Designing an antibody against a RelE/ParE family toxin

A tryptophan stands out at this site as the one residue contributed by a strand. The rest lie on helices and mix acidic side chains with small polar ones, aliphatic ones and arginines. The target is a type II toxin-antitoxin system RelE/ParE family toxin from Longimicrobium sp., possibly one domain of it, and the binder is an antibody Fv. Every structure and binding effect here is computed rather than measured.

Target: MARGLIWTDPVLEDIEELASTLERYSSAYSVTVVRALRKQAERLPLFPFSGRIVPEWGNPAYREVIVFRRYRLIYRLEPEVVIIETVQDTRIPLPGWH

Starting design: VH: EVQLQQSGPELVKPGASVKMSCKASGYRLEFYFMHWVKQKPGQGLEWIGYIYTLLDLIKYNEKFKGKATLTSDKSSSTAYMELSSLTSEDSAVYYCARDKTMEYWGQGTLVTVSA VL: DIVMTQSPATLSVTPGDRVSLSCRASQSSNNFVHWYRQKSHESPRLLIKYSTTLMSGIPSRFSGSGSGSDFTLSINSVEPEDVGVYYCQNPDPYPRTFGSGTKLEIK

This is the structural model for those sequences.
Amino acid sequence: MARGLIWTDPVLEDIEELASTLERYSSAYSVTVVRALRKQAERLPLFPFSGRIVPEWGNPAYREVIVFRRYRLIYRLEPEVVIIETVQDTRIPLPGWH
Amino acid sequence: EVQLQQSGPELVKPGASVKMSCKASGYRLEFYFMHWVKQKPGQGLEWIGYIYTLLDLIKYNEKFKGKATLTSDKSSSTAYMELSSLTSEDSAVYYCARDKTMEYWGQGTLVTVSA
Amino acid sequence: DIVMTQSPATLSVTPGDRVSLSCRASQSSNNFVHWYRQKSHESPRLLIKYSTTLMSGIPSRFSGSGSGSDFTLSINSVEPEDVGVYYCQNPDPYPRTFGSGTKLEIK
């Protein structure tokens, strides 16, 4: 059975920040990035293991897919749901906790 | 400059519905949360919900599910809220507010439900 | 829902007074609040975001502090233009909630 998909309020705030930052360069590029993030997130309920384990943390509960080789979509798997936890630019270090 | 212009006051009867608008200028509506907030006369602020158009996401305070319906139209740069099955408890000023910190606010729409 | 308890409900002061407005969350959550001021017949205005960050255009006499469940808005030296109702907001977790407000008025 396909899992549900949850966008946490913190990740939506991350996306608003990313989108507004990218808009300063190009509104069209900002839309392209965020819609690509959405499309990748929407596939995860059907393909929950398609992302790799986040290499910085080594915790198998947390996986990522990368959009345009730059934007990390980090998610956590639970039995019934995929939880989108964080969106981050790959050029910015993740926090060291796990 | 970011501005949120809300539609004018409404005088409506119990049982009716009302749809109010919040027109955004100075930015593209779809890139930011649009929140809605209720304030009854002489009372505090109550969060209704948000719409985030870029991701097609809407979230409601459970208290307002079935009462409020949030929509947006990016071609007109306008967010909407519809209130249904109005009662005197719905008489209030309703605000729209933009972004994750609710930094920019409209001037409010007064809704008066006369018994 | 997180209940945000503000105290005092009303604070009557003389210009020049130092004041502190309290906001307590019913649970320790994301460890921050936003502070707004609403003047009579106006929409709310964001003063301080994330508990401590003063918004552009807000006078430096305003400051915010606190963590966990206890938060404070301080005004070093109250001016007559500071009258209004002050609200704290817990933006996390769902749903967003506002405190009941502290009315600041001049004696």

Numbering is sequential along each chain, with no antibody scheme applied. Antibody residues are labelled heavy or light, and unlabelled residues are the target's. Each round modifies the running best, initially the starting design, and is compared with it.

1. With heavy Leu54Asp and heavy Lys100Leu, the design is expected to be a much weaker binder. Heavy Leu54, in CDR-H2, lay against Val31 and Val34, while heavy Lys100, in CDR-H3, met Glu13 and made a backbone hydrogen bond to Glu16. The variant has no reliable pose. A charge beside valines and a lost amine beside glutamates could both hurt.

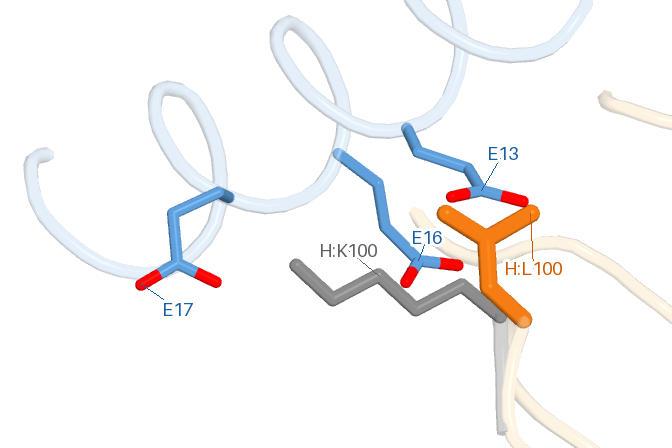
Heavy Lys100Leu is laid onto the earlier pose near Glu13, Glu16 and Glu17, with the old side chain gray, the new one orange and target residues blue. Dashes in these pictures mark polar contacts in a single prediction; the description keeps to bonds found in a majority of the models.

2. Heavy Leu54Gln with heavy Lys59His is expected to give a much weaker binder. An amide replaces the leucine against the valines, while heavy Lys59 had no stable contact to lose. No dependable pose emerges, so the two effects cannot be separated.

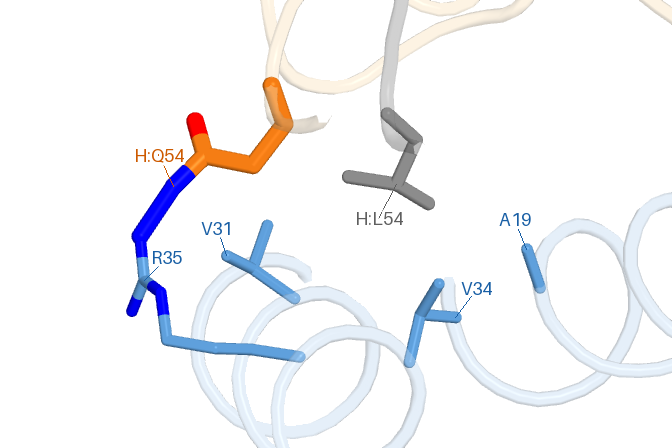
Heavy Leu54Gln is shown with Ala19, Val31, Val34 and Arg35.

3. Heavy Asp56Glu and light Tyr50Asn leave expected binding about unchanged. The longer acid loses the salt bridge to Arg38, light position 50 gives up a faint contact with Glu13, and light Tyr94 settles against Asp9. Neither lost contact seems essential, and the starting design stays.

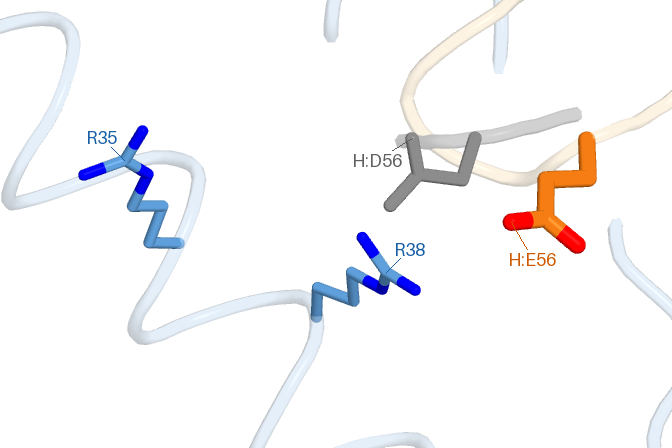
Heavy Asp56Glu is shown with Arg35 and Arg38.

4. Heavy Arg28Thr, in CDR-H1, is expected to make a stronger binder. The arginine only grazed Glu23 and Ser27, and the threonine grazes Glu23 and Val31. Nearby, heavy Glu30 gains a salt bridge to Arg35, heavy Tyr32 hydrogen-bonds to Glu23, and heavy Phe31 trades Glu23 and Ser30 for Val34. The shorter side chain may let the loop sit better. This becomes the running best.

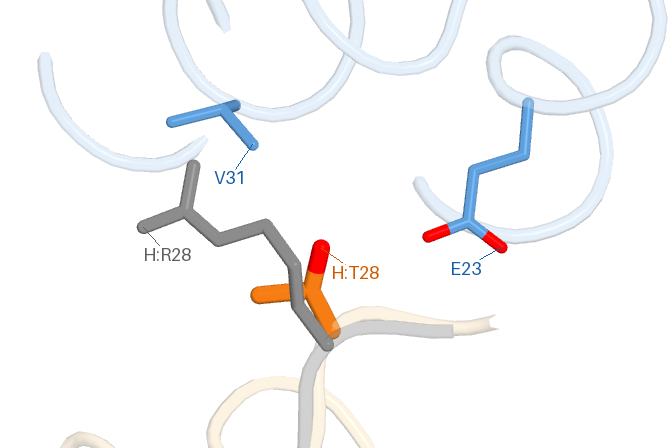
Heavy Arg28Thr is shown with Glu23 and Val31, the old binder laid onto the new pose.

5. A weaker binder is expected from heavy Tyr52Leu with heavy Lys100Ser. The pose changes, moving heavy position 52 from Leu12 to Val31 and Val34. Heavy Lys100 had lain against Glu13 and Glu16 and formed a salt bridge with Glu17, whereas the serine hydrogen-bonds to Glu23 and Ser27. The lysine may help hold the original orientation, though either substitution could be responsible.

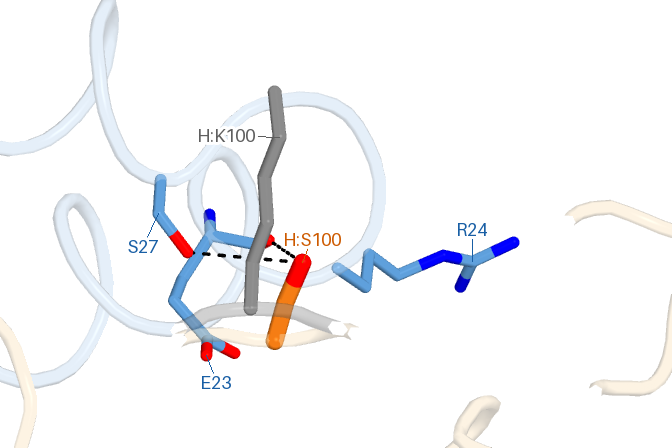
Heavy Lys100Ser is shown with Glu23, Arg24 and Ser27, the old binder laid onto the new pose.

6. Heavy Tyr52His alone is expected to yield a much weaker binder. The tyrosine rested on Leu12, and with histidine the antibody cannot be placed reliably. The larger, less polar ring may support this interface or the shape of CDR-H2.

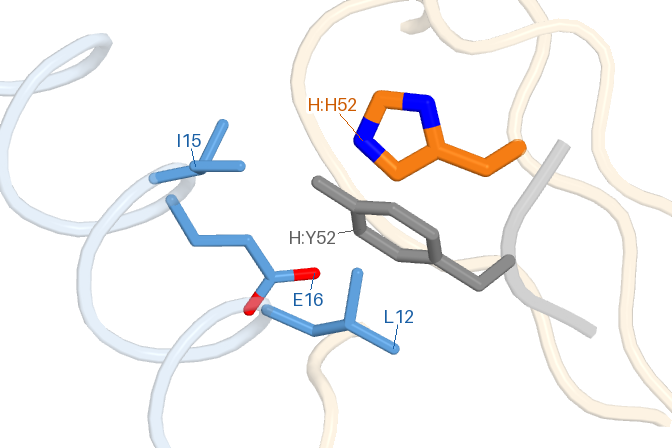
Heavy Tyr52His is shown with Leu12, Ile15 and Glu16.

7. With heavy Phe31Leu and light Met55Leu, the design is expected to be a much stronger binder. The phenylalanine touched Ala19, Val31 and Val34, while heavy Leu31 fits among Ala19, Glu23, Ser30 and Val31. Heavy Leu55 regains Ile15 and heavy Asp56 its salt bridge to Arg38, although heavy Tyr52 leaves Leu12. Light position 55 has no lasting contact either way, making the heavy substitution the likelier cause, without proof. Both are carried forward.

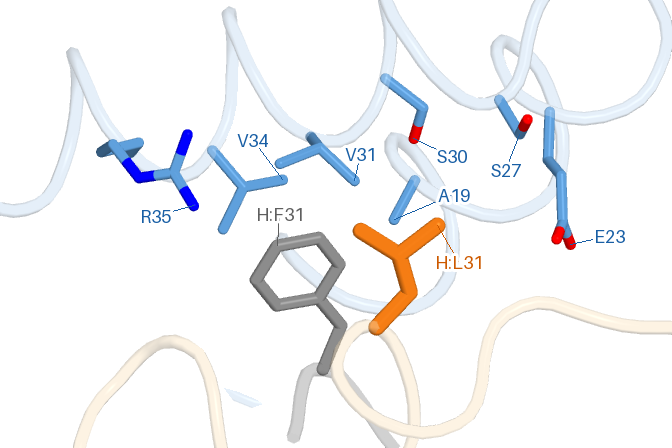
Heavy Phe31Leu is shown with Ala19, Glu23, Ser30, Val31 and Val34.

8. Heavy Leu31Val plus heavy Lys100Asn is expected to produce a much weaker binder. The shorter valine keeps only Val31. The asparagine abandons Glu13, Glu16 and Glu17 for hydrogen bonds to Ser20 and Glu23, and light Arg96 loses its salt bridge to Glu13. Reduced reach and lost charge may both contribute.

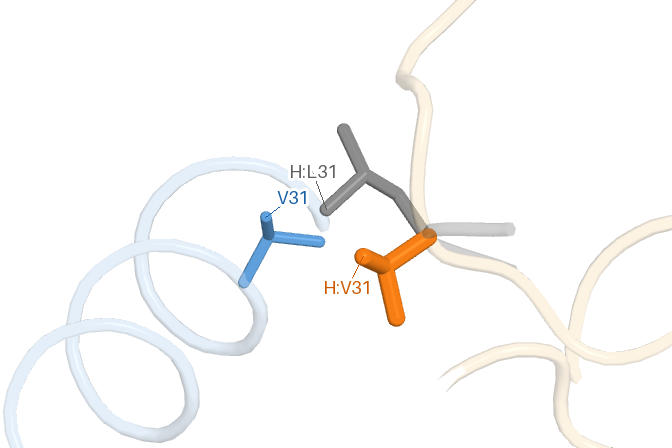
Heavy Leu31Val is shown with Val31, the old binder laid onto the new pose.

9. Heavy Leu55Asn is expected to give a weaker binder. The leucine nestled against Ile15, Val34 and Arg38, but the asparagine only brushes Trp7, Leu12 and Arg38. Heavy Leu31 also slips off Glu23 and Ser30. A small amide probably covers this largely hydrophobic patch poorly.

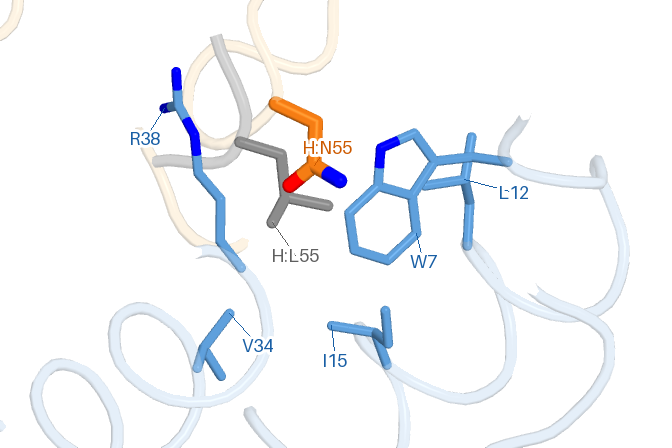
Heavy Leu55Asn is shown with Trp7, Leu12, Ile15, Val34 and Arg38.

10. Together, heavy Thr28Asn and heavy Tyr32Met are expected to make a much weaker binder. In the running best, both original residues hydrogen-bond to Glu23, and the tyrosine also covers Glu16 and Ser20. The asparagine makes only glancing contacts, and the methionine keeps just Glu16. Losing the hydroxyl groups around Glu23 is a plausible cause.

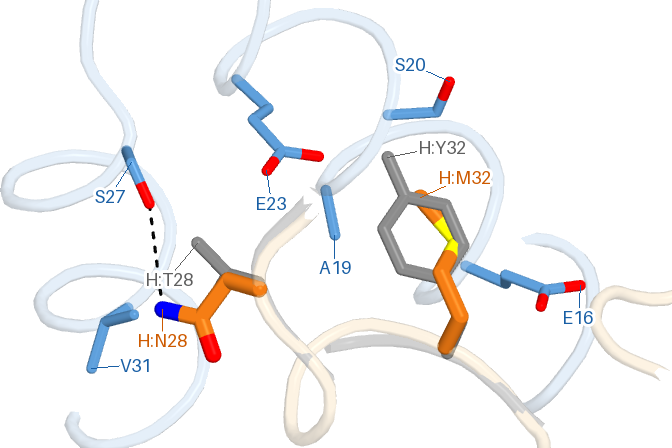
Heavy Thr28Asn and heavy Tyr32Met are shown with Glu16, Ser20, Glu23 and Val31.

11. For heavy Tyr27Ser, a much weaker binder is expected. The tyrosine scarcely reached Glu23, and the serine makes no stable contact, which alone explains little. However, heavy Thr28 loses its backbone hydrogen bond to Glu23, and heavy Leu31 leaves Glu23 and Ser30. The ring may brace CDR-H1.

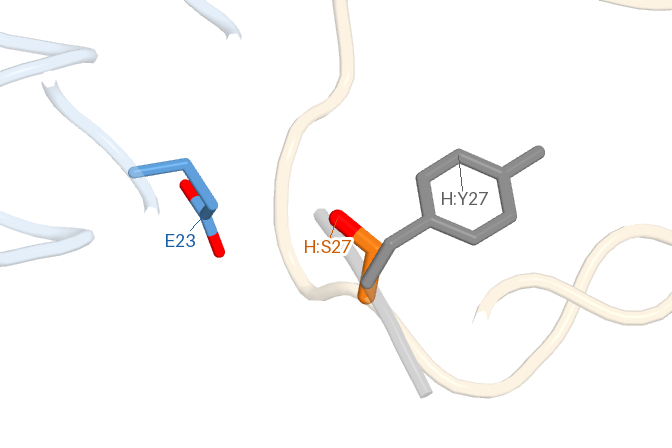
Heavy Tyr27Ser is shown with Glu23.

12. Heavy Leu54Asp, now alone, is expected to be a much weaker binder. The aspartate keeps the backbone hydrogen bond to Arg38 and adds a salt bridge, but gives up packing on Val31, Val34 and Arg35. Heavy Leu55 also leaves Ile15. The ion pair may not repay the cost of stripping water from a carboxylate near the valines.

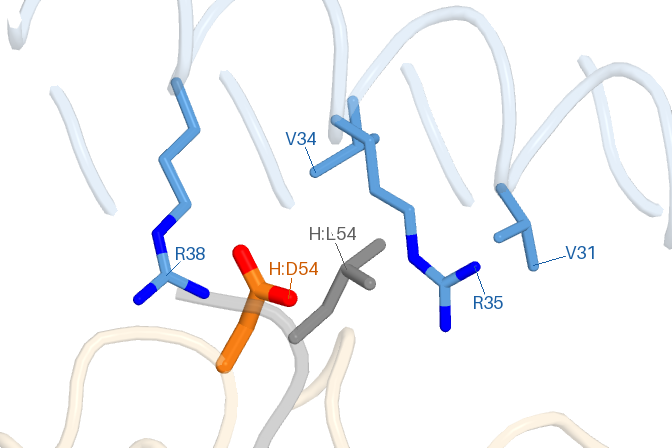
Heavy Leu54Asp is shown with Val31, Val34, Arg35 and Arg38.

13. Heavy Leu54Ser with heavy Asp56Gly is expected to be a stronger binder. The serine sheds the leucine's packing but keeps the backbone hydrogen bond to Arg38, and the glycine forfeits the salt bridge to that arginine. Heavy Tyr52 now lies against Glu16 and hydrogen-bonds to its backbone. Smaller residues may let CDR-H2 settle better, though neither can be credited alone. Both join the running best.

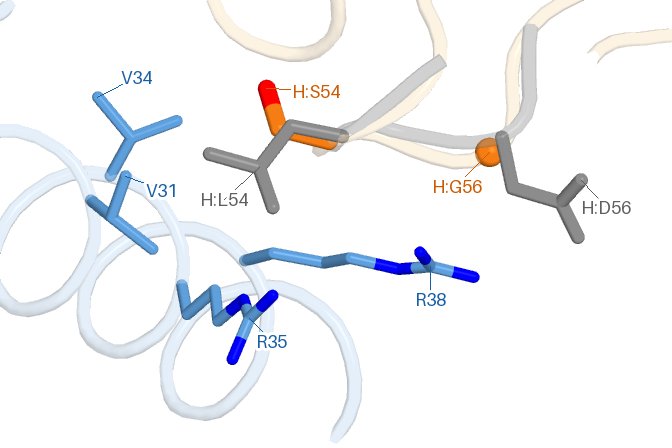
Heavy Leu54Ser and heavy Asp56Gly are shown with Val31, Val34, Arg35 and Arg38.

14. A much weaker binder is expected with heavy Leu55Arg and light Tyr50Lys. The leucine sat among Trp7, Ile15, Val34 and Arg38, whereas the arginine reaches Glu85 and Trp97 in a different pose. Light position 50 swaps a hydrogen bond to Glu13 for a salt bridge to Glu16. The original patch probably resists a positive charge, though the substitutions are not separated.

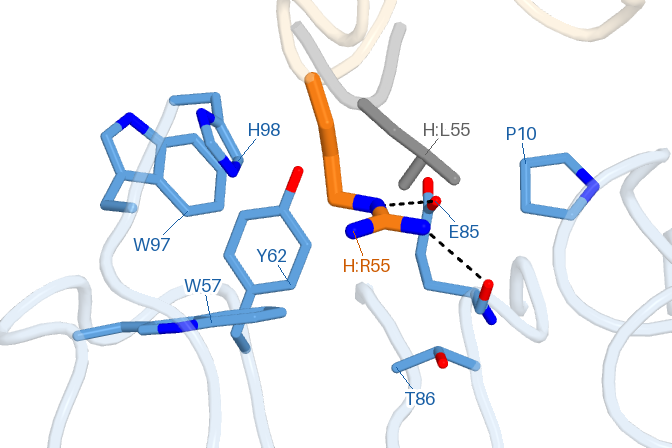
Heavy Leu55Arg is shown with Glu85 and Trp97, the old binder laid onto the new pose.

15. Heavy Ser54Asp and light Tyr94Ala are expected to make a much weaker binder. The serine's backbone bonded to Arg38 and the tyrosine leaned on Asp9, but the variant has no trustworthy pose. This fits the cost of aspartate in round 12, leaving the alanine's share unknown.

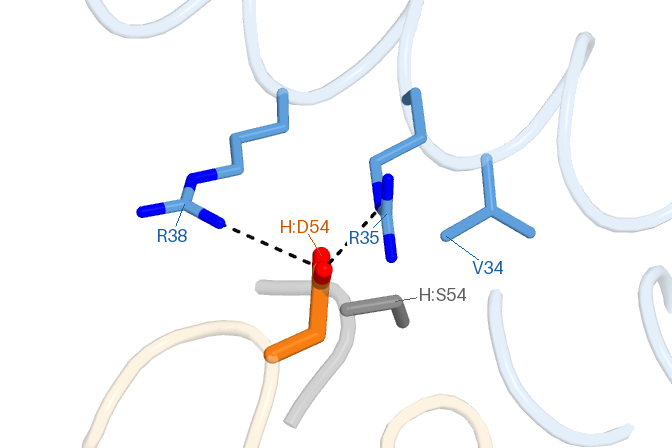
Heavy Ser54Asp is shown with Val34, Arg35 and Arg38.

16. Reverting with heavy Leu31Phe is expected to give a much weaker binder. The leucine touched Ala19, Glu23, Ser30, Val31 and Val34, but the ring shifts to Ile15, Val34 and Arg38. Heavy Tyr32 loses Ser20 and its hydrogen bond to Glu23. Phenylalanine seems too bulky for the leucine's niche, supporting the reading of round 7.

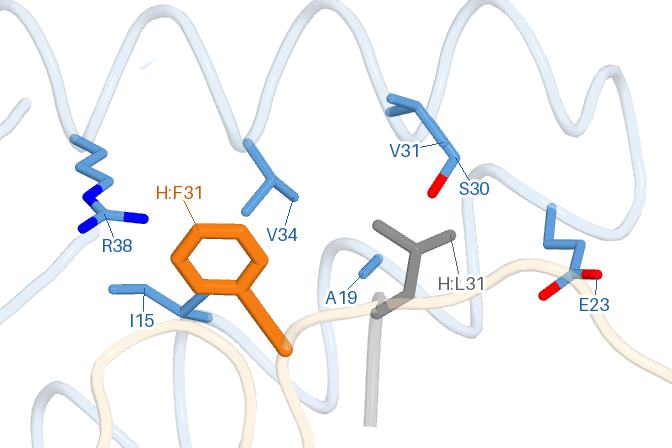
Heavy Leu31Phe is shown with Ile15, Ala19, Glu23, Ser30, Val31, Val34 and Arg38.

17. With heavy Tyr50His and heavy Leu55Phe, expected binding is much the same. Heavy position 50 loses only a marginal contact with Leu12. The phenylalanine keeps Trp7, Ile15, Val34 and Arg38 and adds Leu12, though the backbone hydrogen bond to Arg38 goes. This patch appears to have room for a ring. Neither substitution is kept.

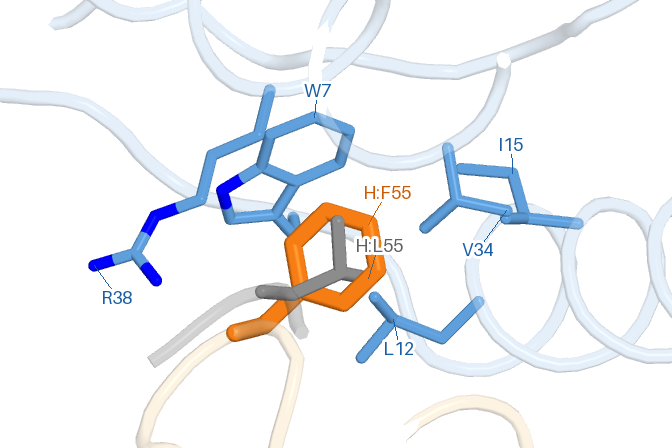
Heavy Leu55Phe is shown with Trp7, Leu12, Ile15, Val34 and Arg38.

18. Light Tyr50Leu is expected to be a comparable binder. The hydrogen bond to Glu13 disappears and heavy Leu55 loses Val34, apparently at little cost. The running best stands.

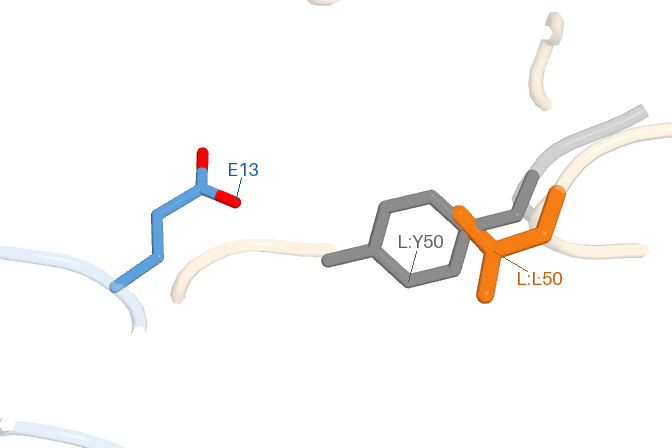
Light Tyr50Leu is shown with Glu13.

The best design overall comes from round 13 and is expected to be a much stronger binder than the start. It carries heavy Arg28Thr, Phe31Leu, Leu54Ser and Asp56Gly, plus light Met55Leu, and its interface is predicted with confidence.

Final design: VH: EVQLQQSGPELVKPGASVKMSCKASGYTLELYFMHWVKQKPGQGLEWIGYIYTSLGLIKYNEKFKGKATLTSDKSSSTAYMELSSLTSEDSAVYYCARDKTMEYWGQGTLVTVSA VL: DIVMTQSPATLSVTPGDRVSLSCRASQSSNNFVHWYRQKSHESPRLLIKYSTTLLSGIPSRFSGSGSGSDFTLSINSVEPEDVGVYYCQNPDPYPRTFGSGTKLEIK

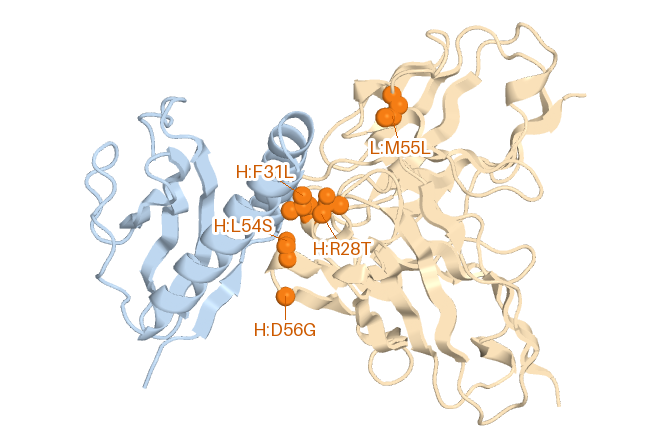
The final complex is shown with the target pale blue, the binder pale orange and side chains that differ from the start as orange spheres.

The predictions favor an interface carried mainly by the heavy chain. In CDR-H1, they favor leucine at heavy 31 against Ala19 and the valines, hydroxyl-bearing threonine and tyrosine at heavy 28 and 32 facing Glu23, and tyrosine at heavy 27, probably as a brace. In CDR-H2, they favor tyrosine at heavy 52, the small serine and glycine pair at heavy 54 and 56, and a sizeable hydrophobic residue at heavy 55 against Trp7, Ile15 and Val34. Lysine at heavy 100 suits Glu13, Glu16 and Glu17, although it is never replaced alone. Light 50 appears tolerant.

The predictions argue against phenylalanine at heavy 31, histidine at heavy 52, aspartate at heavy 54, and polar or charged side chains at heavy 55. Beside Arg38, they reward a good fit of the loop more than an added salt bridge.